# Side-chain chemistry at a nanobody interface with a DUF3168 protein

The site considered here, on a DUF3168 domain-containing protein from Oscillospiraceae, poses a problem of mixed chemistry. Aromatic and aliphatic side chains lie among carboxylates, so a binder must cover nonpolar surface while accommodating charges that are costly to remove from water. All structures and binding outcomes below come from computation, not measurement.

Target sequence: MKEPKDVRAILTATGLPVAYRMWEEGKSPDPPFCVYYAGQANNMAADGVVYFSAQRYTIELYTDAKEPETEALVERALTAAGIYWTKDETYIESEHMHEIIYEIEV

Starting nanobody: QVQLVESGGGLVQAGGSLRLSCAASGFTFSTARMAWYRQAPGKEREWVAAIIRRIGFTKYADSVKGRFTISRDNAKNTVYLQMNSLKPEDTAVYYCYVYLSGDYWGQGTQVTVSA

Computed backbone of the complex, before any changes:
């Protein structure tokens, strides 16, 4: 499995600000931006040999308004990289913004 | 049972500072999305600030940006609003808010800024 930077490279190519997991204190940008983080690796193994490995990532896209064009930037980049993605979206009154969650395996 | 209890309000002169506290209980504090709202007499409740601690993100209404700071102390299950350079137009009842499966509000604390 390639290092996390492949996911970062895909996201950075969109032109959006990107952080792994979280922003440094005082450094969070205004939306739109992405954060992403790795989940548990899915491995199939026998006698200590890994036969199948897939790394889960969660990508969180934040926007101030519903921005289909911004969402499409992320989705096109993932699709062009051959990555299957699922999407869940919500508006959160406490934050006055949209949060779009992509779940992927690479 | 979700509870939000605000404190720290009071009377202060313009240019002064106050720190509001919101003690929270009855939900998972570390993943909660919390905010401060305020309501001036005769006006609708308006959003002031929000925090997503997990990703290091804070957001402020334009009217308070640069003067107010939202923070939280997970050990004390408390969200704070530090209000500096207060103006008479900041006079309002300030409410702590959390979104879970629905909206939950505290009782509010009065802030009065005299000229």
């Amino acid at each position: 499995m390639k290092e996390p930077k492949d996911v970062r490279a895909i996201l950075t190519a969109t032109g959006l600000p990107v952080a792994y997991r979280m922003w440094e204190e005082g450094k969070s940008p205004d939306p739109p931006f992405c954060v992403y983080y790795a989940g548990q690796a899915n491995n199939m193994a026998a006698d200590g040999v890994v036969y199948f490995s897939a790394q889960r990532y969660t990508i969180e896209l934040y926007t101030d308004a519903k921005e289909p064009e911004t969402e499409a930037l992320v989705e096109r980049a993932l699709t062009a990289a051959g990555i299957y993605w699922t999407k869940d979206e919500t508006y959160i009154e406490s934050e006055h913004m949209h949060e779009i969650i992509y779940e992927i395996e690479v | 049972q979700v509870q939000l209890v605000e404190s720290g309000g009071g009377l202060v002169q313009a240019g002064g500072s106050l720190r509001l506290s919101c003690a929270a209980s009855g939900f998972t504090f570390s993943t909660a999305r919390m905010a401060w709202y305020r309501q001036a007499p005769g006006k609708e409740r308006e959003w002031v600030a929000a925090i997503i601690r997990r990703i290091g993100f804070t957001k402020y209404a334009d009217s308070v940006k640069g003067r107010f700071t939202i923070s939280r102390d997970n050990a004390k299950n408390t969200v704070y609003l530090q209000m500096n350079s207060l103006k008479p137009e900041d006079t309002a009842v300030y409410y702590c808010y959390v979104y879970l499966s629905g909206d939950y509000w505290g009782q509010g604390t009065q802030v009065t800024v005299s000229a």

Numbering is sequential along each chain, not by an antibody scheme. Each mutant derives from the template, the best design so far, and replaces it only if predicted to be better.

## CDR2 and the target helix

Initially, the binder's CDR2 loop lays I55 and F57 against a hydrophobic patch around target F33, while binder R54 and K59 pair with target E60 and D64. Binder R33, in CDR1, forms salt bridges with target E99 and with E95 of a short target helix.

With A50G, G56V, K59G and Y97I in place, the binder is predicted to underperform the template. The glycines remove binder A50's packing against target E95 and K59's salt bridge, while CDR3 loses the ring resting on target S94. Binder G56 only grazes the target's W23 loop. No reliable pose emerges, and the replacements cannot be judged separately.

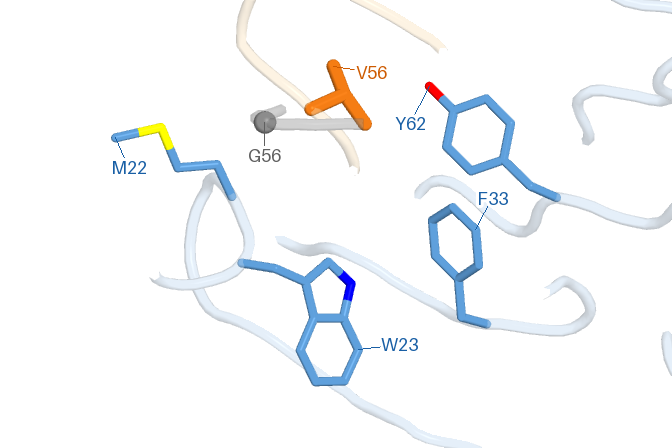
G56V beside target M22, W23, F33 and Y62, with the old residue gray, the new orange and the target blue. Here and below, any dashes link polar atoms that lie close in one sampled model; some don't hold up in repeat predictions, and the text doesn't count them.

For the R33H/I52V mutant, computed affinity is lower than the template's. Binder R33 and I52 both lean on target E95. Histidine is short and mostly neutral, and valine offers less surface, so charge pairing and packing may both suffer, although the new geometry is uncertain.

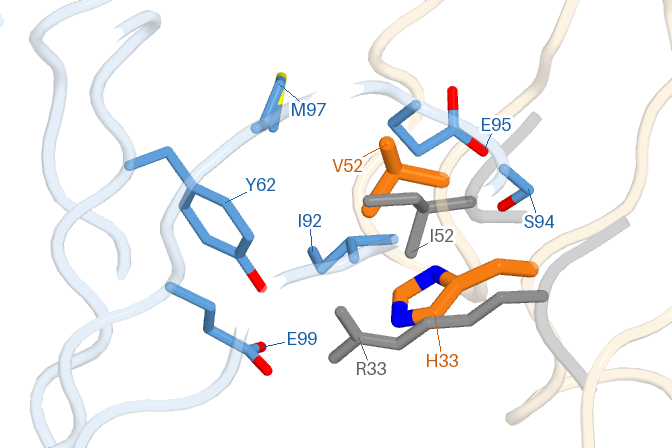
R33H and I52V near target I92, E95 and E99.

The R53Y/I55F mutant is expected to bind less avidly than the template. Binder R53 scarcely reaches target M22, whereas I55 nestles against target F33, V35 and Y62 and shares a backbone hydrogen bond with W23. A ring may fit awkwardly there, but no dependable pose supports this inference.

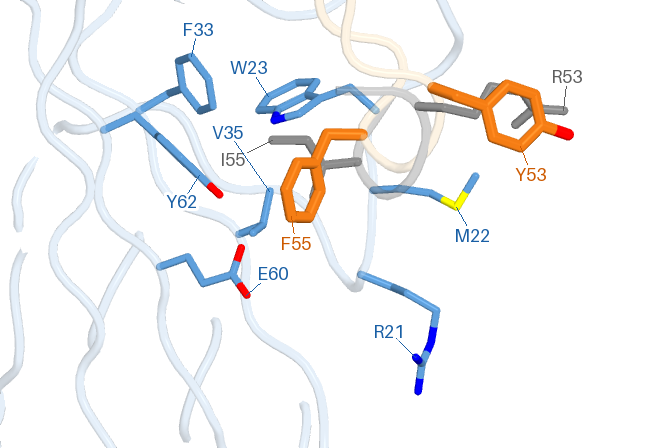
I55F and R53Y with target M22, W23, F33, V35 and Y62.

## The target loop from M22 to S28

With G56R and T58S in place, the binder is predicted to outbind the template, and both replacements carry forward. Where glycine offered almost nothing, binder R56 lies along target M22, W23 and E25, forming a salt bridge with the last. Binder S58, like threonine, only brushes target S28, and binder Y97 gains packing against target E93. The contacts point toward the arginine, though its effect is not isolated.

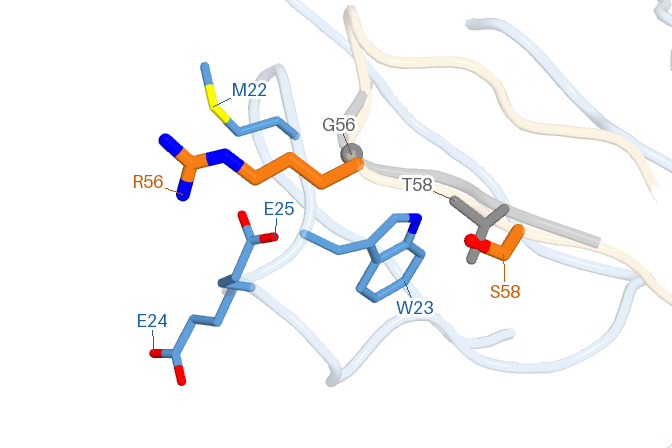
G56R and T58S with target M22, W23, E24 and E25.

For S58L alone, predicted affinity falls far below the template's. Serine's marginal contact with target S28 does not explain so large a loss, and the mutant cannot be placed reliably. A bulky hydrophobic group may disturb this end of CDR2.

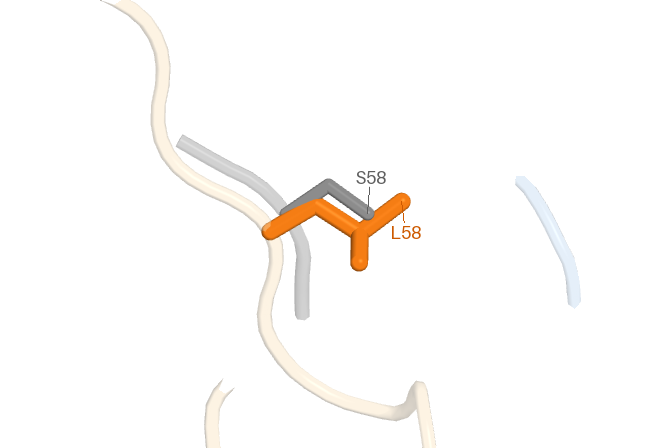
S58L laid onto the earlier design's pose, with no target residue close enough to draw.

The M34N/I51F/I55F/S58A mutant is expected to bind far less avidly than the template. Of the original binder residues, only I55 engages the target substantially. Positions 34 and 51 usually face a nanobody's core, so altered loop support is possible, but the pose is unresolved.

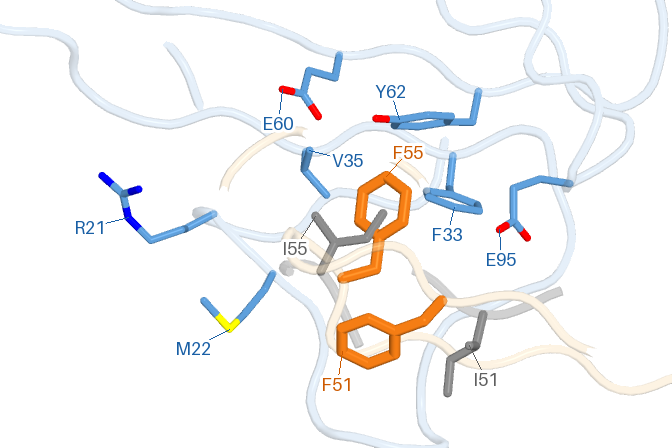
I55F and I51F with target F33, V35, Y62 and E95.

## The acidic flanks at target E95 and E25

With A35V and A50T in place, the modelled binder outperforms the template and succeeds it. Binder T50 retains alanine's packing on target E95 and adds a hydrogen bond to its backbone, while binder V35 touches target S94 more lightly than alanine did. Nearby hydrogen bonds rearrange: binder Y37 moves from target E93 to S94, binder W47 releases S94, and binder R54 reaches target Y62. The gain may therefore be distributed.

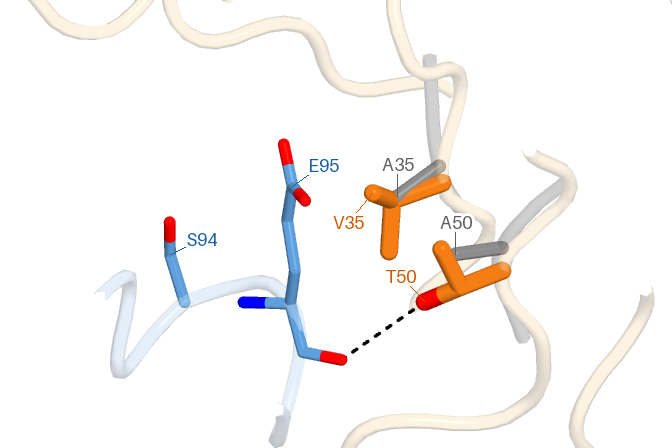
A50T and A35V beside target S94 and E95.

For T50A/R56G, computed affinity is far lower than the template's. These reversions remove both the hydroxyl available to target E95 and the side chain spanning target M22, W23 and E25. No trustworthy pose remains, perhaps because both flanks lose support together.

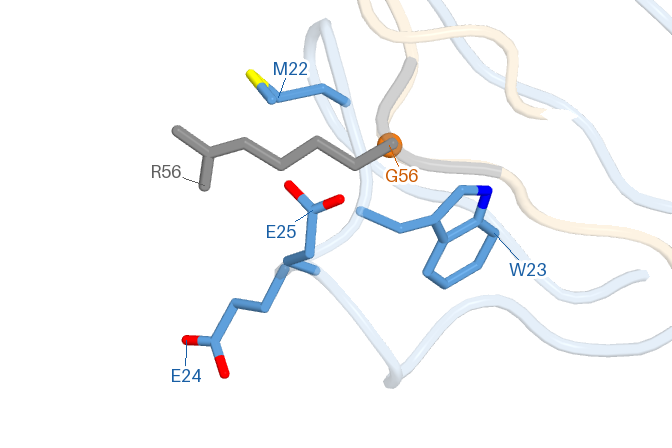
R56G beside target M22, W23, E24 and E25.

The R33M/V35A mutant is predicted to bind far less avidly than the template. Methionine cannot reproduce binder R33's salt bridges to target E95 and E99, and alanine reduces the bulk facing target S94. With the geometry undetermined, either replacement or their combination could be responsible.

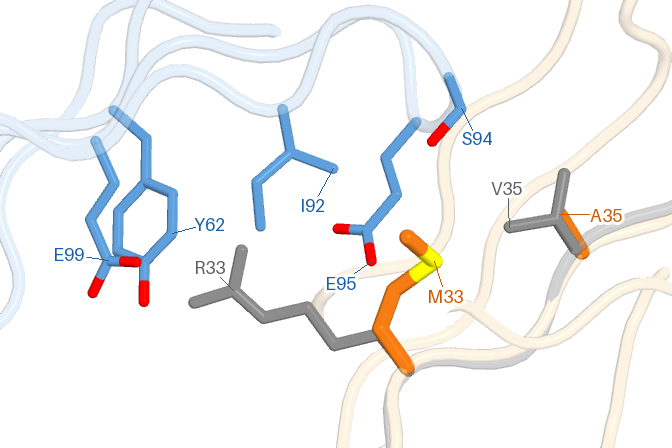
R33M and V35A laid onto the earlier design's pose, near target I92, S94, E95 and E99.

With R33M, T50A, R53I and R56N in place, the binder is predicted to outbind the template, and all four are retained. Binder N56 exchanges arginine's salt bridge and packing for hydrogen bonds to target E25 and the W23 backbone, a role suited to a compact amide. Binder M33 rests on target I92 without salt bridges, A50 keeps only its packing on target E95, and position 53 still lacks a persistent contact. Binder K59 gains a hydrogen bond to the target E95 backbone, while binder Y37 and Y97 lose interactions with target S94. Since R33M and T50A also occur in poorer mutants, their company evidently matters.

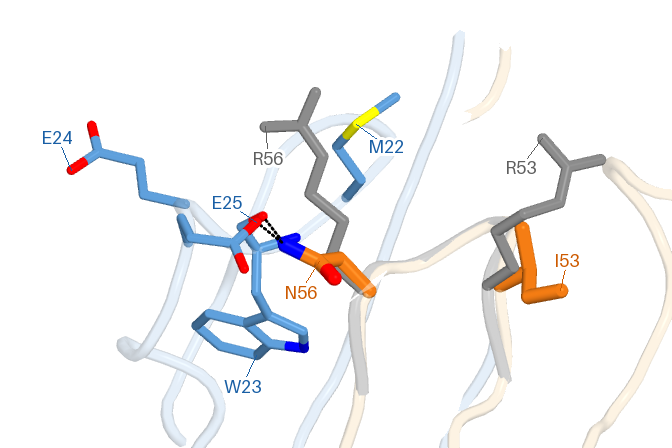
R56N and R53I with target M22, W23, E24 and E25.

For N56D, predicted affinity is far below the template's. Aspartate preserves asparagine's shape but loses its side-chain hydrogen-bond donor and brings negative charge toward target E25. Repulsion and lost bonding are plausible causes, although the mutant has no well-defined pose.

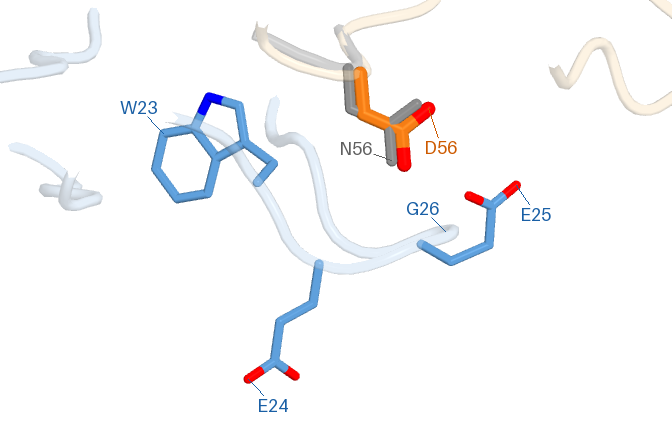
N56D laid onto the earlier design's pose, beside target W23, E24, E25 and G26.

The M33R mutant is expected to bind more avidly than the template, and takes its place. Arginine keeps methionine's packing against target I92 and restores the salt bridge to E99, suggesting that an aliphatic stem with a charged tip suits this mixed surface. Binder I51 also gains a backbone hydrogen bond to target E95, against which binder F57 now packs.

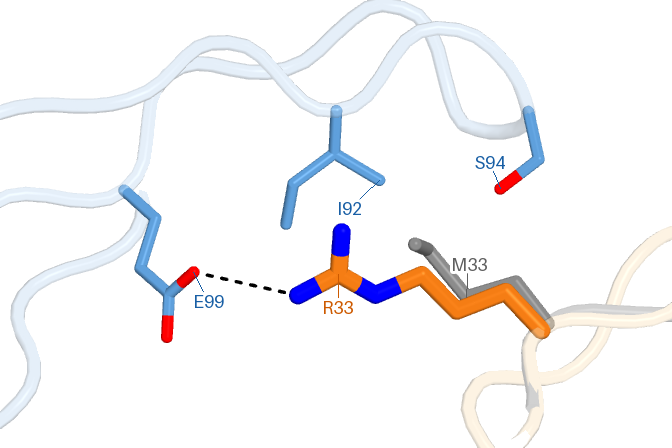
M33R with target I92, S94 and E99.

## The hydrophobic patch and target E60

With F57Y and S58R in place, the binder is predicted to fall far short of the template. Binder Y57 still covers target S28, P31, F33 and M97 but loses E95. Binder R58 trades a backbone hydrogen bond with target S28 for a salt bridge with E25. An added charge pair thus guarantees nothing, and burying tyrosine's hydroxyl may carry its own cost.

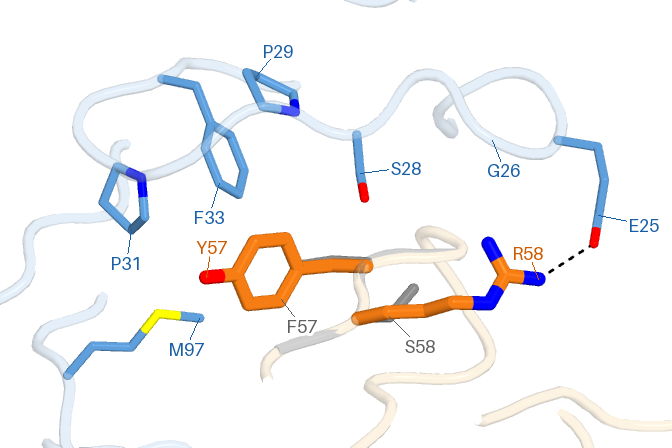
F57Y and S58R with target E25, S28, P31, F33 and M97.

For R54G/I55V, computed affinity is far lower than the template's. Glycine abolishes the salt bridge to target E60, while the shorter valine keeps the backbone bond to target W23 but loses F33. Binder I51 and F57 also release target E95. New packing of binder I52 on target Y62 apparently cannot compensate.

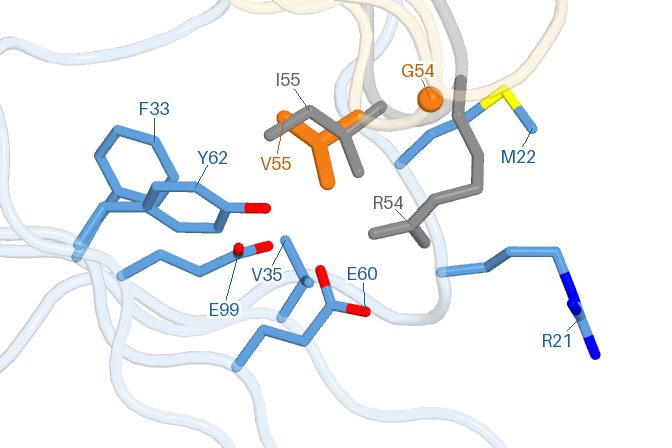
I55V and R54G with target F33, V35, E60 and Y62.

The I51H/I55L mutant is expected to bind about as well as the template, which stays unchanged. Both positions keep their backbone hydrogen bonds, to target E95 and W23 respectively, as main-chain interactions often can. Leucine retains target V35 and Y62 but loses F33, a loss perhaps offset by binder A50 and K59 settling against target E95.

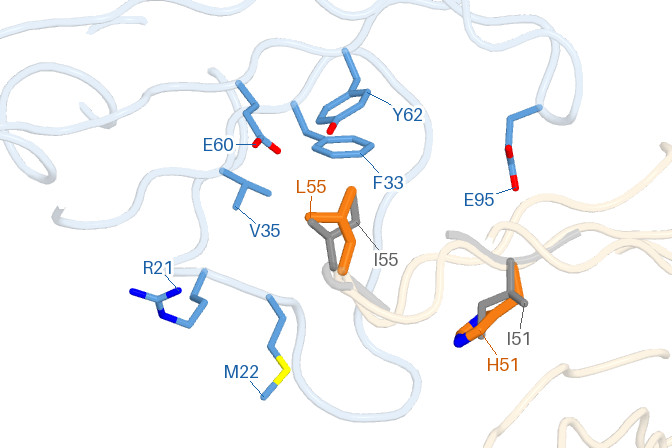
I55L and I51H with target F33, V35, Y62 and E95.

With R54Y and I55F in place, the modelled binder greatly underperforms the template. Binder F55 extends its packing to target M22 and W23, but Y54 forfeits the salt bridge to target E60 and merely skims target R21, M22 and Y37. Broader nonpolar contact seems a poor substitute for that charge pair.

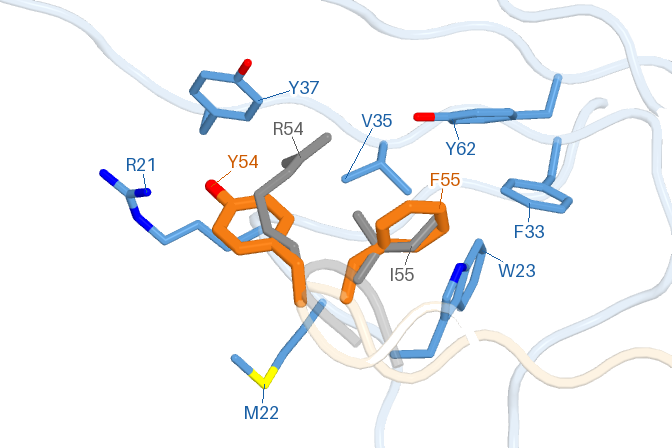
I55F and R54Y with target R21, M22, W23, F33 and Y37.

## Where the target sheet meets the helix

For R33Y/R54A/N56V/S58T, predicted affinity is far below the template's. The binder loses the side chains that pair with target E99, E60 and E25, and no credible pose is found. Removing so much polar complementarity is a likely cause, though individual contributions are unknown.

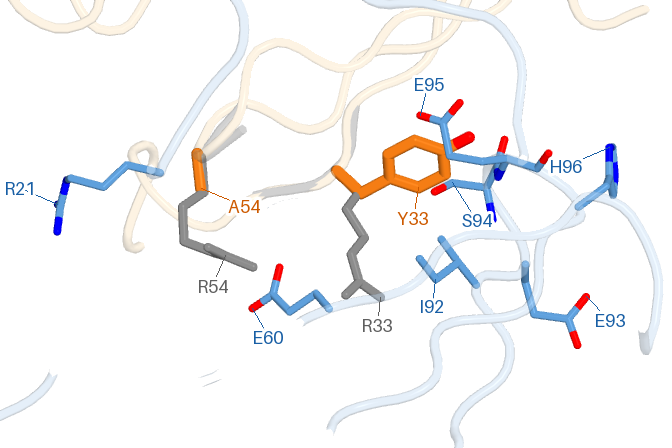
R33Y and R54A laid onto the earlier design's pose, near target R21, E60, I92 and E95.

The R33H/R54G mutant is predicted to bind less avidly than the template. Histidine still rests on target I92, and binder I52 gains contact with target Y62, but the salt bridges to target E99 and E60 disappear. Again, packing appears unable to replace charge.

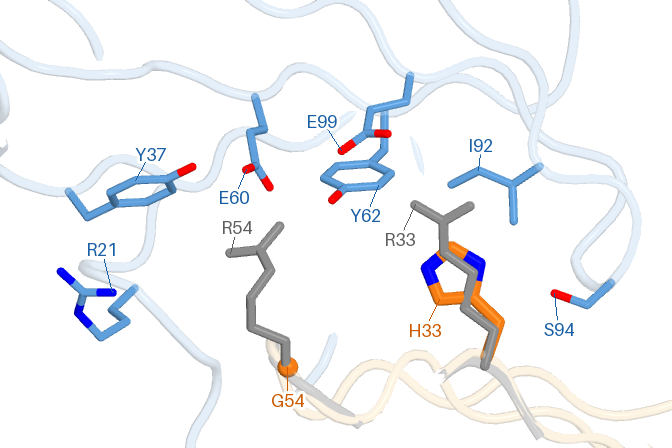
R54G and R33H with target E60, Y62, I92 and E99.

With A50Y and I52T in place, the binder is predicted to fare far worse than the template. Tyrosine presses on target E95, which alanine only grazed, while threonine largely gives up isoleucine's packing there. Binder R33 gains packing and a salt bridge with target E95, and R54 a hydrogen bond to target Y62. However, binder W47 loses its bond to target S94, and binder I51 and F57 lose their hold on E95. The larger ring may shift how the helix is seated.

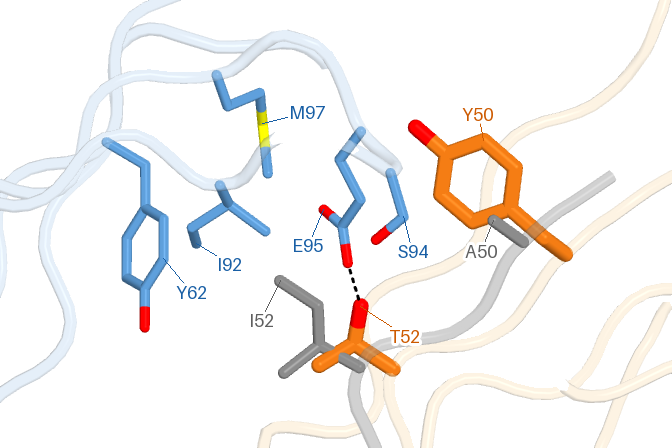
I52T and A50Y with target Y62, I92, S94 and E95.

## The interface as a whole

The best design is the template established by M33R, which differs from the start by A35V, R53I, G56N and T58S. It is predicted to bind far better than the starting nanobody, with moderate confidence in the modelled interface.

Final nanobody: QVQLVESGGGLVQAGGSLRLSCAASGFTFSTARMVWYRQAPGKEREWVAAIIIRINFSKYADSVKGRFTISRDNAKNTVYLQMNSLKPEDTAVYYCYVYLSGDYWGQGTQVTVSA

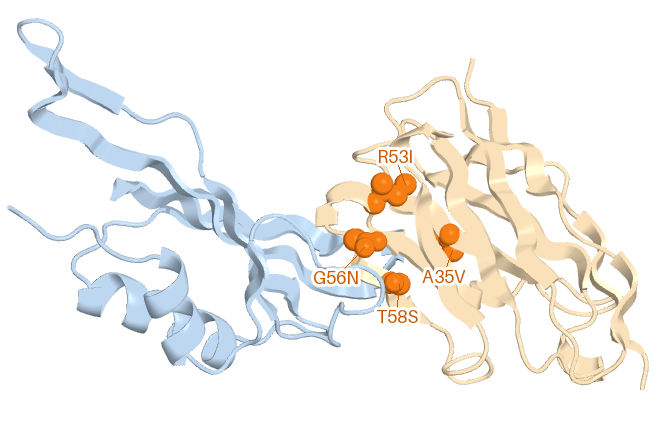
The final complex, with the target pale blue, the binder pale orange and side chains that differ from the start as orange spheres.

The predictions favor a hydrophobic CDR2 center bordered by partners for the target's carboxylates. At the center, binder position 55 suits isoleucine, or apparently leucine, against target V35 and Y62, while binder F57 covers target P31, F33 and M97. Around them, binder R33, R54 and K59 pair with target E99, E60 and D64, and position 56 favors a hydrogen-bond donor, asparagine or arginine, facing target E25. Single replacements support arginine over methionine at 33, asparagine over aspartate at 56, and serine over leucine at 58. The other preferences rest on contacts and combined replacements.

Against the target helix, the models favor modest side chains at binder positions 35 and 50, with isoleucine at 52. They argue most directly against negative charge at 56 and bulk at 58, and more tentatively against losing R54 or placing aromatic rings at 50 or 55.